Researcher: The target is a PilZ domain-containing protein from Alkalimarinus, possibly just one domain of it: MPLAAEKRKHPRIKVSFDVEVRHPLNGVAHYQTRDMSDTGMFVISKASEIVAQEGEIVRVLIETASFVEPMTVDMRVVRHTSDGKALSFI

The starting nanobody, numbered sequentially along its chain, is: DVQLVESGGGVVQPGGSLRLSCVASGYTGRFLQMGWYRQAPGKEREKVAHILLASLTSYADSAKGRFTISRDESKNTVYLQMNSLRPEDTAAYYCRAYDGERDVIYWGQGTLVTVSS

Predicted complex (target, then binder):
């Protein structure tokens, strides 16, 4: 365990639910989450599915059957990978 | 055998404040969401406030500006600070925890809040 700060972080929670990612100009895409943490989420997508570029801000609608109402949050696109997209909370 | 135990309810005059606490036990993971609901006599249970992960909050319109939800993950505890209380806030208040990995919801037994002059 090389980093003490890593022991106290809240790890990513493996969750799979639908999110809507809205770019102000490029429209809307729907993804499933792979995981979430205090700092962001990872959503599953193909590498060719790009609605927003790295560094851009998107509006994310978070809704599951277990929420009483959906949550909307602004997020920054951190990284595209072959398996999906990393988004961070602002 | 997850248990949620609420505390902090009581009788208070209009304009007063109360702080509710809910301690979770018997759970070793991390709840994706925790929250507070309330039910007044003859009414349906309604959302008061939710907190997703450490700090993403959502409030019912009736709670905005008066109530604050917060979470201490080191103690498996969620709080509801209620200020400027009104008679219409009189209800049983219930803690709710959502285990996002197993898609399971847990409820507490409730704590009674009475706001009366």
């Amino acid at each position: 365990m090389p980093l003490a700060a890593e022991k106290r972080k809240h790890p990513r929670i493996k969750v799979s639910f639908d999110v809507e990612v809205r770019h102000p100009l490029n429209g809307v895409a729907h993804y499933q989450t792979r995981d979430m943490s205090d700092t962001g989420m990872f959503v599953i997508s193909k590498a060719s599915e790009i609605v927003a570029q790295e560094g851009e801000i998107v509006r994310v609608l978070i809704e599951t059957a277990s929420f009483v109402e959906p949550m909307t949050v602004d997020m920054r696109v951190v990284r595209h990978t072959s398996d999906g997209k990393a988004l961070s909370f602002i | 055998d997850v248990q949620l135990v609420e505390s902090g309810g009581g009788v208070v005059q209009p304009g007063g404040s109360l702080r509710l606490s809910c301690v979770a036990s018997g759970y070793t993971g991390r709840f994706l969401q925790m929250g507070w609901y309330r039910q007044a006599p003859g009414k349906e249970r309604e959302k008061v406030a939710h907190i997703l992960l450490a700090s993403l909050t959502s409030y019912a319109d009736s709670a905005k500006g008066r109530f604050t939800i917060s979470r201490d993950e080191s103690k498996n505890t969620v709080y509801l600070q209620m200020n400027s209380l009104r008679p219409e806030d009189t209800a049983a208040y219930y803690c709710r925890a959502y285990d996002g990995e197993r898609d399971v919801i847990y409820w507490g037994q409730g704590t009674l809040v009475t706001v009366s002059s």

Modeller: All structures and outcomes here are computed predictions, untested by experiment.

Researcher: The first step is Q33W+L53Q. Binder Q33 in CDR1 touches target F67, and L53 in CDR2 rests against target M36, S37 and F89. Would this be expected to raise or lower binding?

Modeller: Lower it sharply, most likely, so the starting design remains the baseline. No reliable pose emerges. Tryptophan may be too bulky, or glutamine too polar for a largely hydrophobic patch.

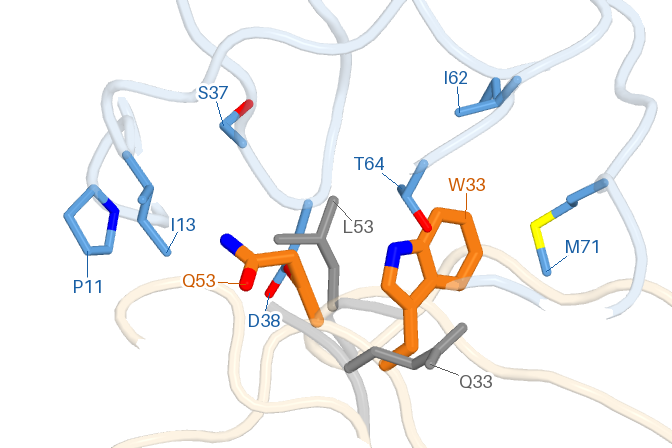
Q33W+L53Q near target I13, S37, D38 and M71, with old side chains gray, new ones orange and target residues blue. Only one of the repeated predictions is pictured each time, with dashes for its possible hydrogen bonds; the text counts only contacts that most of the models share.

Researcher: In CDR2, L52 contacts target F67 and M71, and A54 makes a backbone hydrogen bond to target D38. Does L52I+A54K improve affinity?

Modeller: No, predicted affinity is steady, and neither mutation is kept. I52 retains both partners, while K54 keeps the bond and also leans on target D38. A backbone bond plausibly tolerates different side chains.

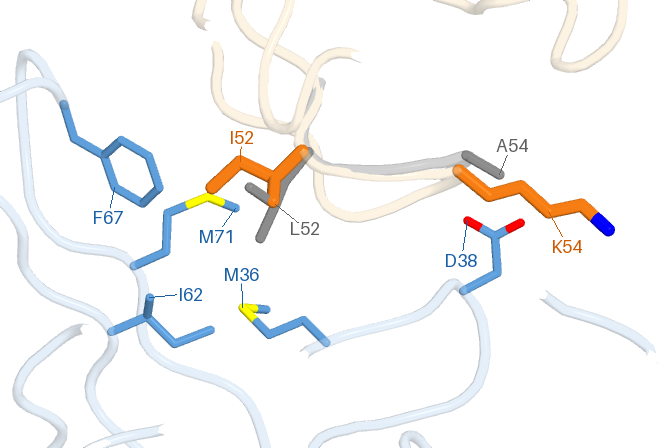
L52I+A54K beside target D38, F67 and M71.

Researcher: What's L53I+Y98D likely to do to binding? Binder L53 meets target M36, S37 and F89, and Y98 in CDR3 lies against target S66 and F67.

Modeller: Likely nothing, so the baseline stands. I53 shifts to target I13 and S37, and D98 only grazes target S66. New contacts from binder A54 and L56 may offset the lost aromatic packing.

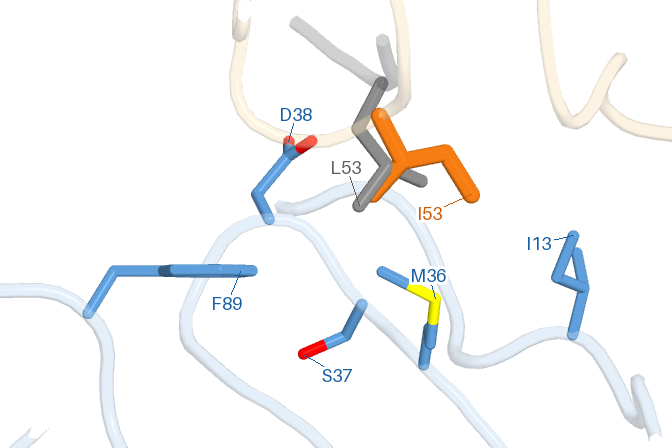
L53I among target I13, M36, S37 and F89.

Researcher: L53S+Y59F changes that same leucine and a CDR2 tyrosine with no stable target contact. How does it fare against the baseline?

Modeller: It is predicted to fare far worse and is dropped. The binder cannot be placed with confidence. Small, polar serine probably gives up hydrophobic packing, though this step doesn't separate the mutations.

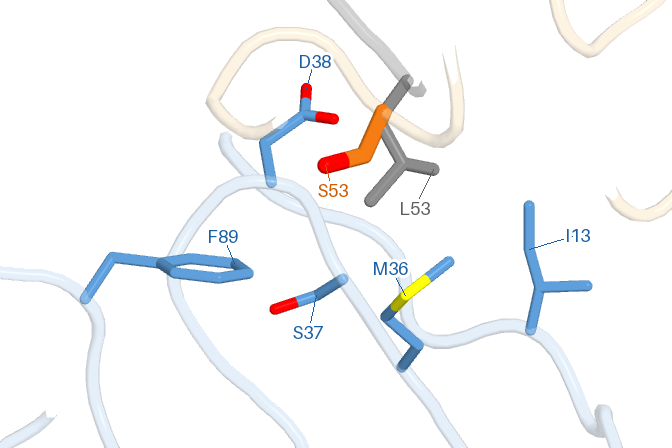
L53S with target M36, S37 and F89.

Researcher: Would L52D+E101H be expected to raise or lower binding? Binder L52 sits against target F67 and M71, and E101 in CDR3 touches target I13.

Modeller: Lower it greatly, most likely, so the baseline holds. There is no dependable pose. Burying aspartate's charge against nonpolar residues is a plausible cause, but H101 may contribute.

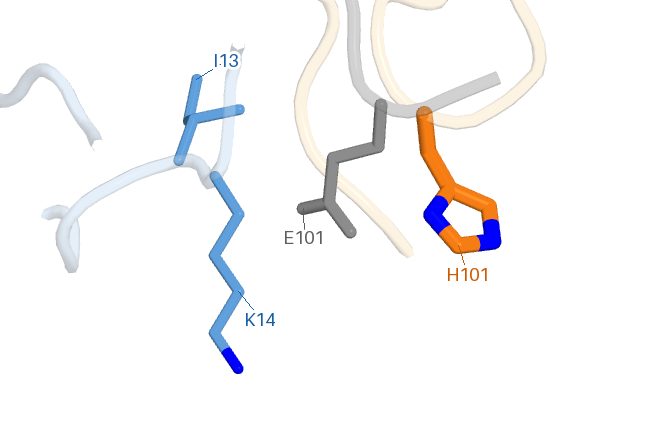
E101H near target I13 and K14, with the variant laid onto the baseline's pose.

Researcher: Binder A54 has its backbone bond to target D38, and I105 in CDR3 just brushes target S66. Does A54V+I105L improve affinity?

Modeller: No, modelled affinity is about the same, and the pair is left behind. V54 keeps the bond and adds packing against target D38, while L105 reaches target F67. Binder L32, Q33 and Y37 lose contacts, so gains and losses may cancel.

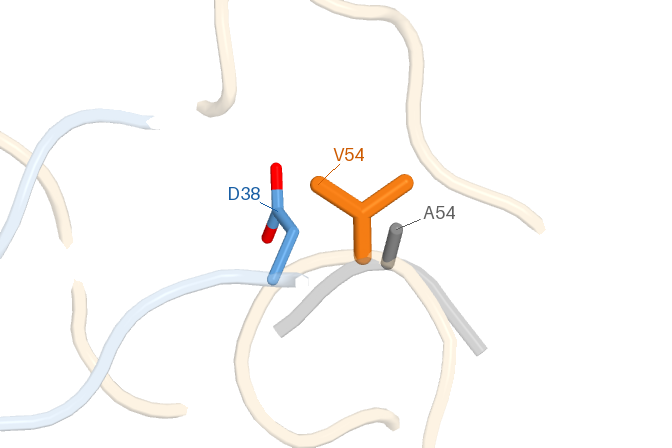
A54V next to target D38.

Researcher: What's Q33L+R102S likely to do? Binder Q33 touches target F67, while R102 in CDR3 has no consistent partner.

Modeller: Likely nothing to binding, so neither is adopted. L33 still meets target F67, and S102 stays unengaged. Binder L56 gains target V73 as binder L53 loses target F89, perhaps an even trade.

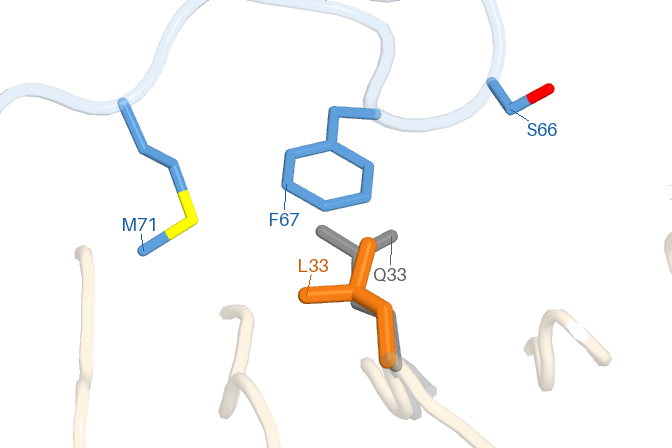
Q33L beside target S66, F67 and M71.

Researcher: Binder Q33 and L52 both contact target F67, and L52 also touches target M71. How does Q33I+L52I fare?

Modeller: It fares worse in the prediction and is discarded. Both isoleucines keep those partners, but binder L32 loses target I13, and binder L53 loses target F89. Two side chains branching close to the backbone may displace their neighbours.

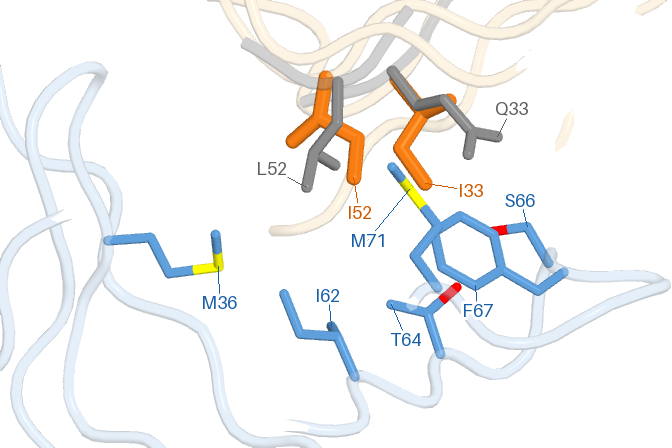
Q33I+L52I near target M36, F67 and M71.

Researcher: Would L53I+Y59F be expected to raise or lower binding? Binder L53 lies on target M36, S37 and F89, and binder Y59 has no lasting contact.

Modeller: Neither; it would likely leave binding unchanged, and the baseline stays. I53 touches target I13, M36 and S37, while F59 skims target E69. Binder A54 trades its hydrogen bond for packing. Since F59 is tolerated here, serine looks responsible for the drop with L53S+Y59F.

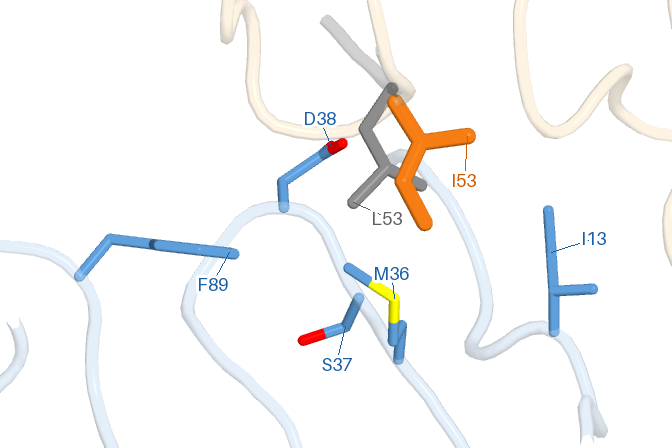
L53I amid target I13, M36, S37 and D38.

Researcher: In CDR1, R30 touches target I13 and forms a salt bridge with target D38. In CDR2, L56 contacts target F89. Does R30K+L56R improve affinity?

Modeller: No, computed affinity is steady, so nothing carries forward. K30 keeps target I13 but loses the bridge, and R56 lies along target M71 and F89. The bridge may be dispensable, or the added packing may compensate.

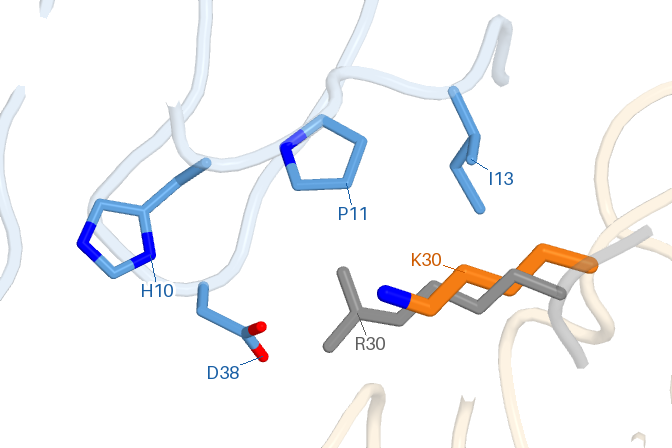
R30K near target P11, I13 and D38.

Researcher: What's Q33F+L52G likely to do to binding? Both original residues touch target F67, with L52 also covering target M71.

Modeller: Likely diminish it severely, and the pair is rejected. No convincing bound arrangement appears. Glycine removes a hydrophobic side chain, and a ring at binder position 33 may crowd the interface instead of filling the gap.

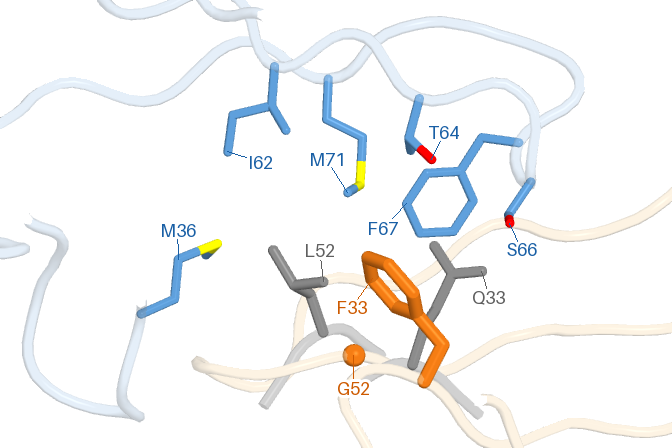
Q33F+L52G with target M36, F67 and M71.

Researcher: Binder L53 and L56 share target F89, and L53 also meets target M36 and S37. How does L53I+L56F fare?

Modeller: It is predicted to fare worse, leaving the baseline in place. Its pose is uncertain. L53I appears in two neutral variants, so suspicion falls on phenylalanine's bulk, or on the combination.

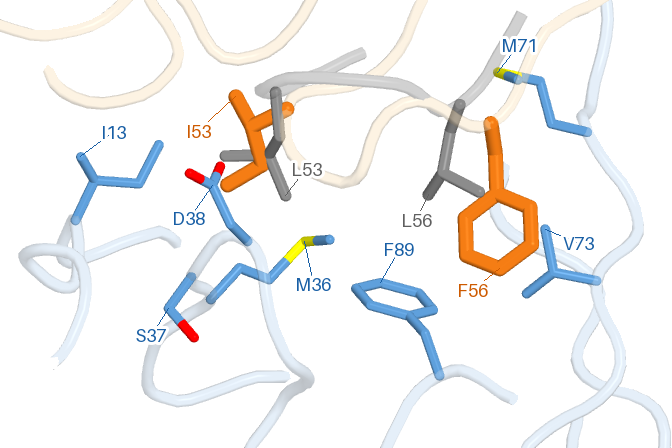
L53I+L56F around target M36, S37, V73 and F89.

Researcher: R96 in CDR3 hydrogen-bonds to the backbone of target S66. Would R96N be expected to raise or lower binding?

Modeller: Neither, most likely, and arginine stays. The shorter asparagine makes no persistent contact, and binder Y37, Y98 and E101 lose some packing. The contacts don't explain why this costs so little.

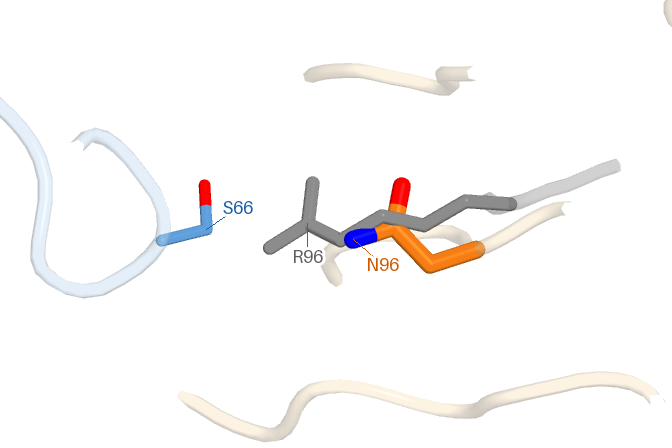
R96N beside target S66.

Researcher: Binder L56 rests on target F89. Does L56P improve affinity?

Modeller: Yes, predicted affinity improves, and this becomes the baseline. P56 touches target V73 as well as F89. Binder L52 gains target M36, and binder L53 and A54 settle against target D38, though L53 leaves target F89. Proline's compact ring restricts the backbone and may hold CDR2 in a shape that suits this surface.

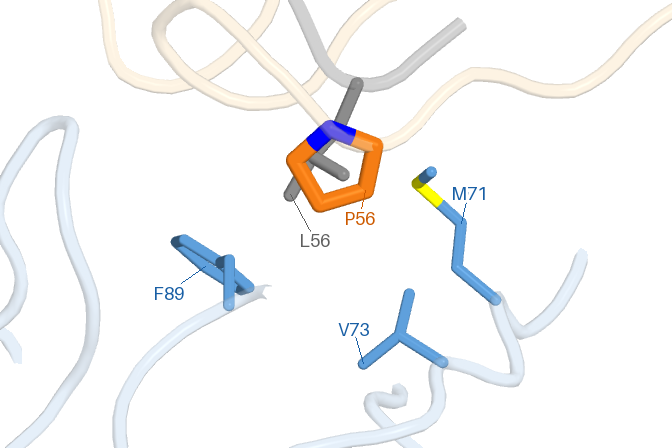
L56P with target M71, V73 and F89.

Researcher: With P56 in place, what's Q33L+R102N likely to do to binding? Binder Q33 contacts target F67, and binder R102 has no regular partner.

Modeller: Likely enhance it greatly, and both mutations join the baseline. L33 stays on target F67, while N102 finds no stable contact. Binder L53 regains target F89 and binder Y98 hydrogen-bonds to target S66, although binder S58 and E101 lose hydrogen bonds. Leucine plausibly suits the aromatic ring, yet Q33L+R102S is neutral without P56. The gain may therefore depend on the proline, on N102, or on both.

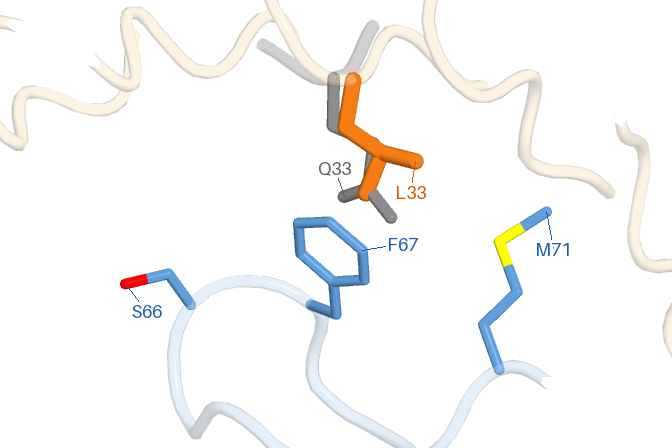
Q33L alongside target S66, F67 and M71.

Researcher: Binder L33 now touches target F67, and binder L53 covers target M36, S37, D38 and F89. How does L33E+L53I fare?

Modeller: It is predicted to fare far worse and isn't kept. E33 remains against target F67, I53 moves to target I13 and S37, and binder A54 loses its backbone bond. Given the earlier tolerance of L53I, a charge beside the nonpolar ring is the likelier cause.

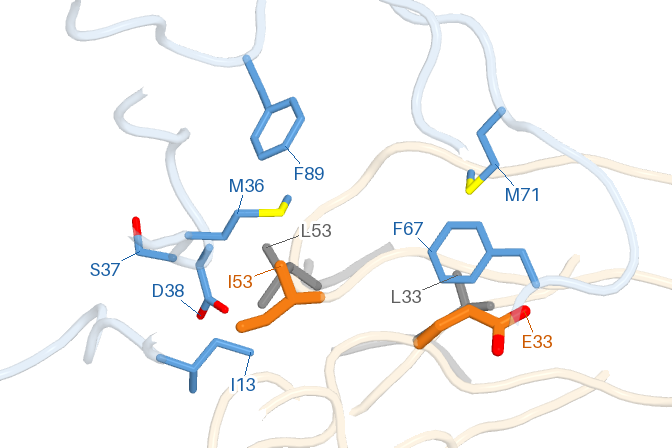
L33E+L53I near target I13, S37, D38 and F67.

Researcher: Which design is best overall?

Modeller: The one carrying Q33L+L56P+R102N. It is predicted to bind far better than the start, with moderate confidence in its interface: DVQLVESGGGVVQPGGSLRLSCVASGYTGRFLLMGWYRQAPGKEREKVAHILLASPTSYADSAKGRFTISRDESKNTVYLQMNSLRPEDTAAYYCRAYDGENDVIYWGQGTLVTVSS

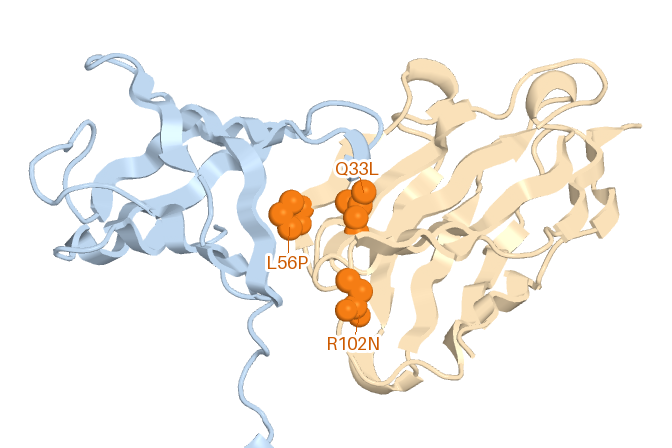
The whole final complex, with the target pale blue, the binder pale orange and side chains that differ from the start as orange spheres.

Researcher: What does this target want from a binder?

Modeller: The predictions favor moderately sized hydrophobic side chains over target M36, F67, M71 and F89, supplied by binder L32, L33, L52 and L53. They also favor proline at binder position 56, against target V73 and F89, the only gain traced to a single mutation.

Polar contacts surround that core. Binder R30 and A54 engage target D38, framework K47 pairs with target E69, and binder R96, Y98 and D103 hydrogen-bond to target S66. Some look negotiable, since variants changing binder positions 30, 54, 96 or 98 come out about level.

The predictions argue against aspartate or glycine at binder position 52, polar residues at 53, large rings or a negative charge at 33, phenylalanine at 56, and isoleucine at 33 and 52 together. Each warning is an inference from paired mutations, but together they favor keeping the core nonpolar and filled without crowding it.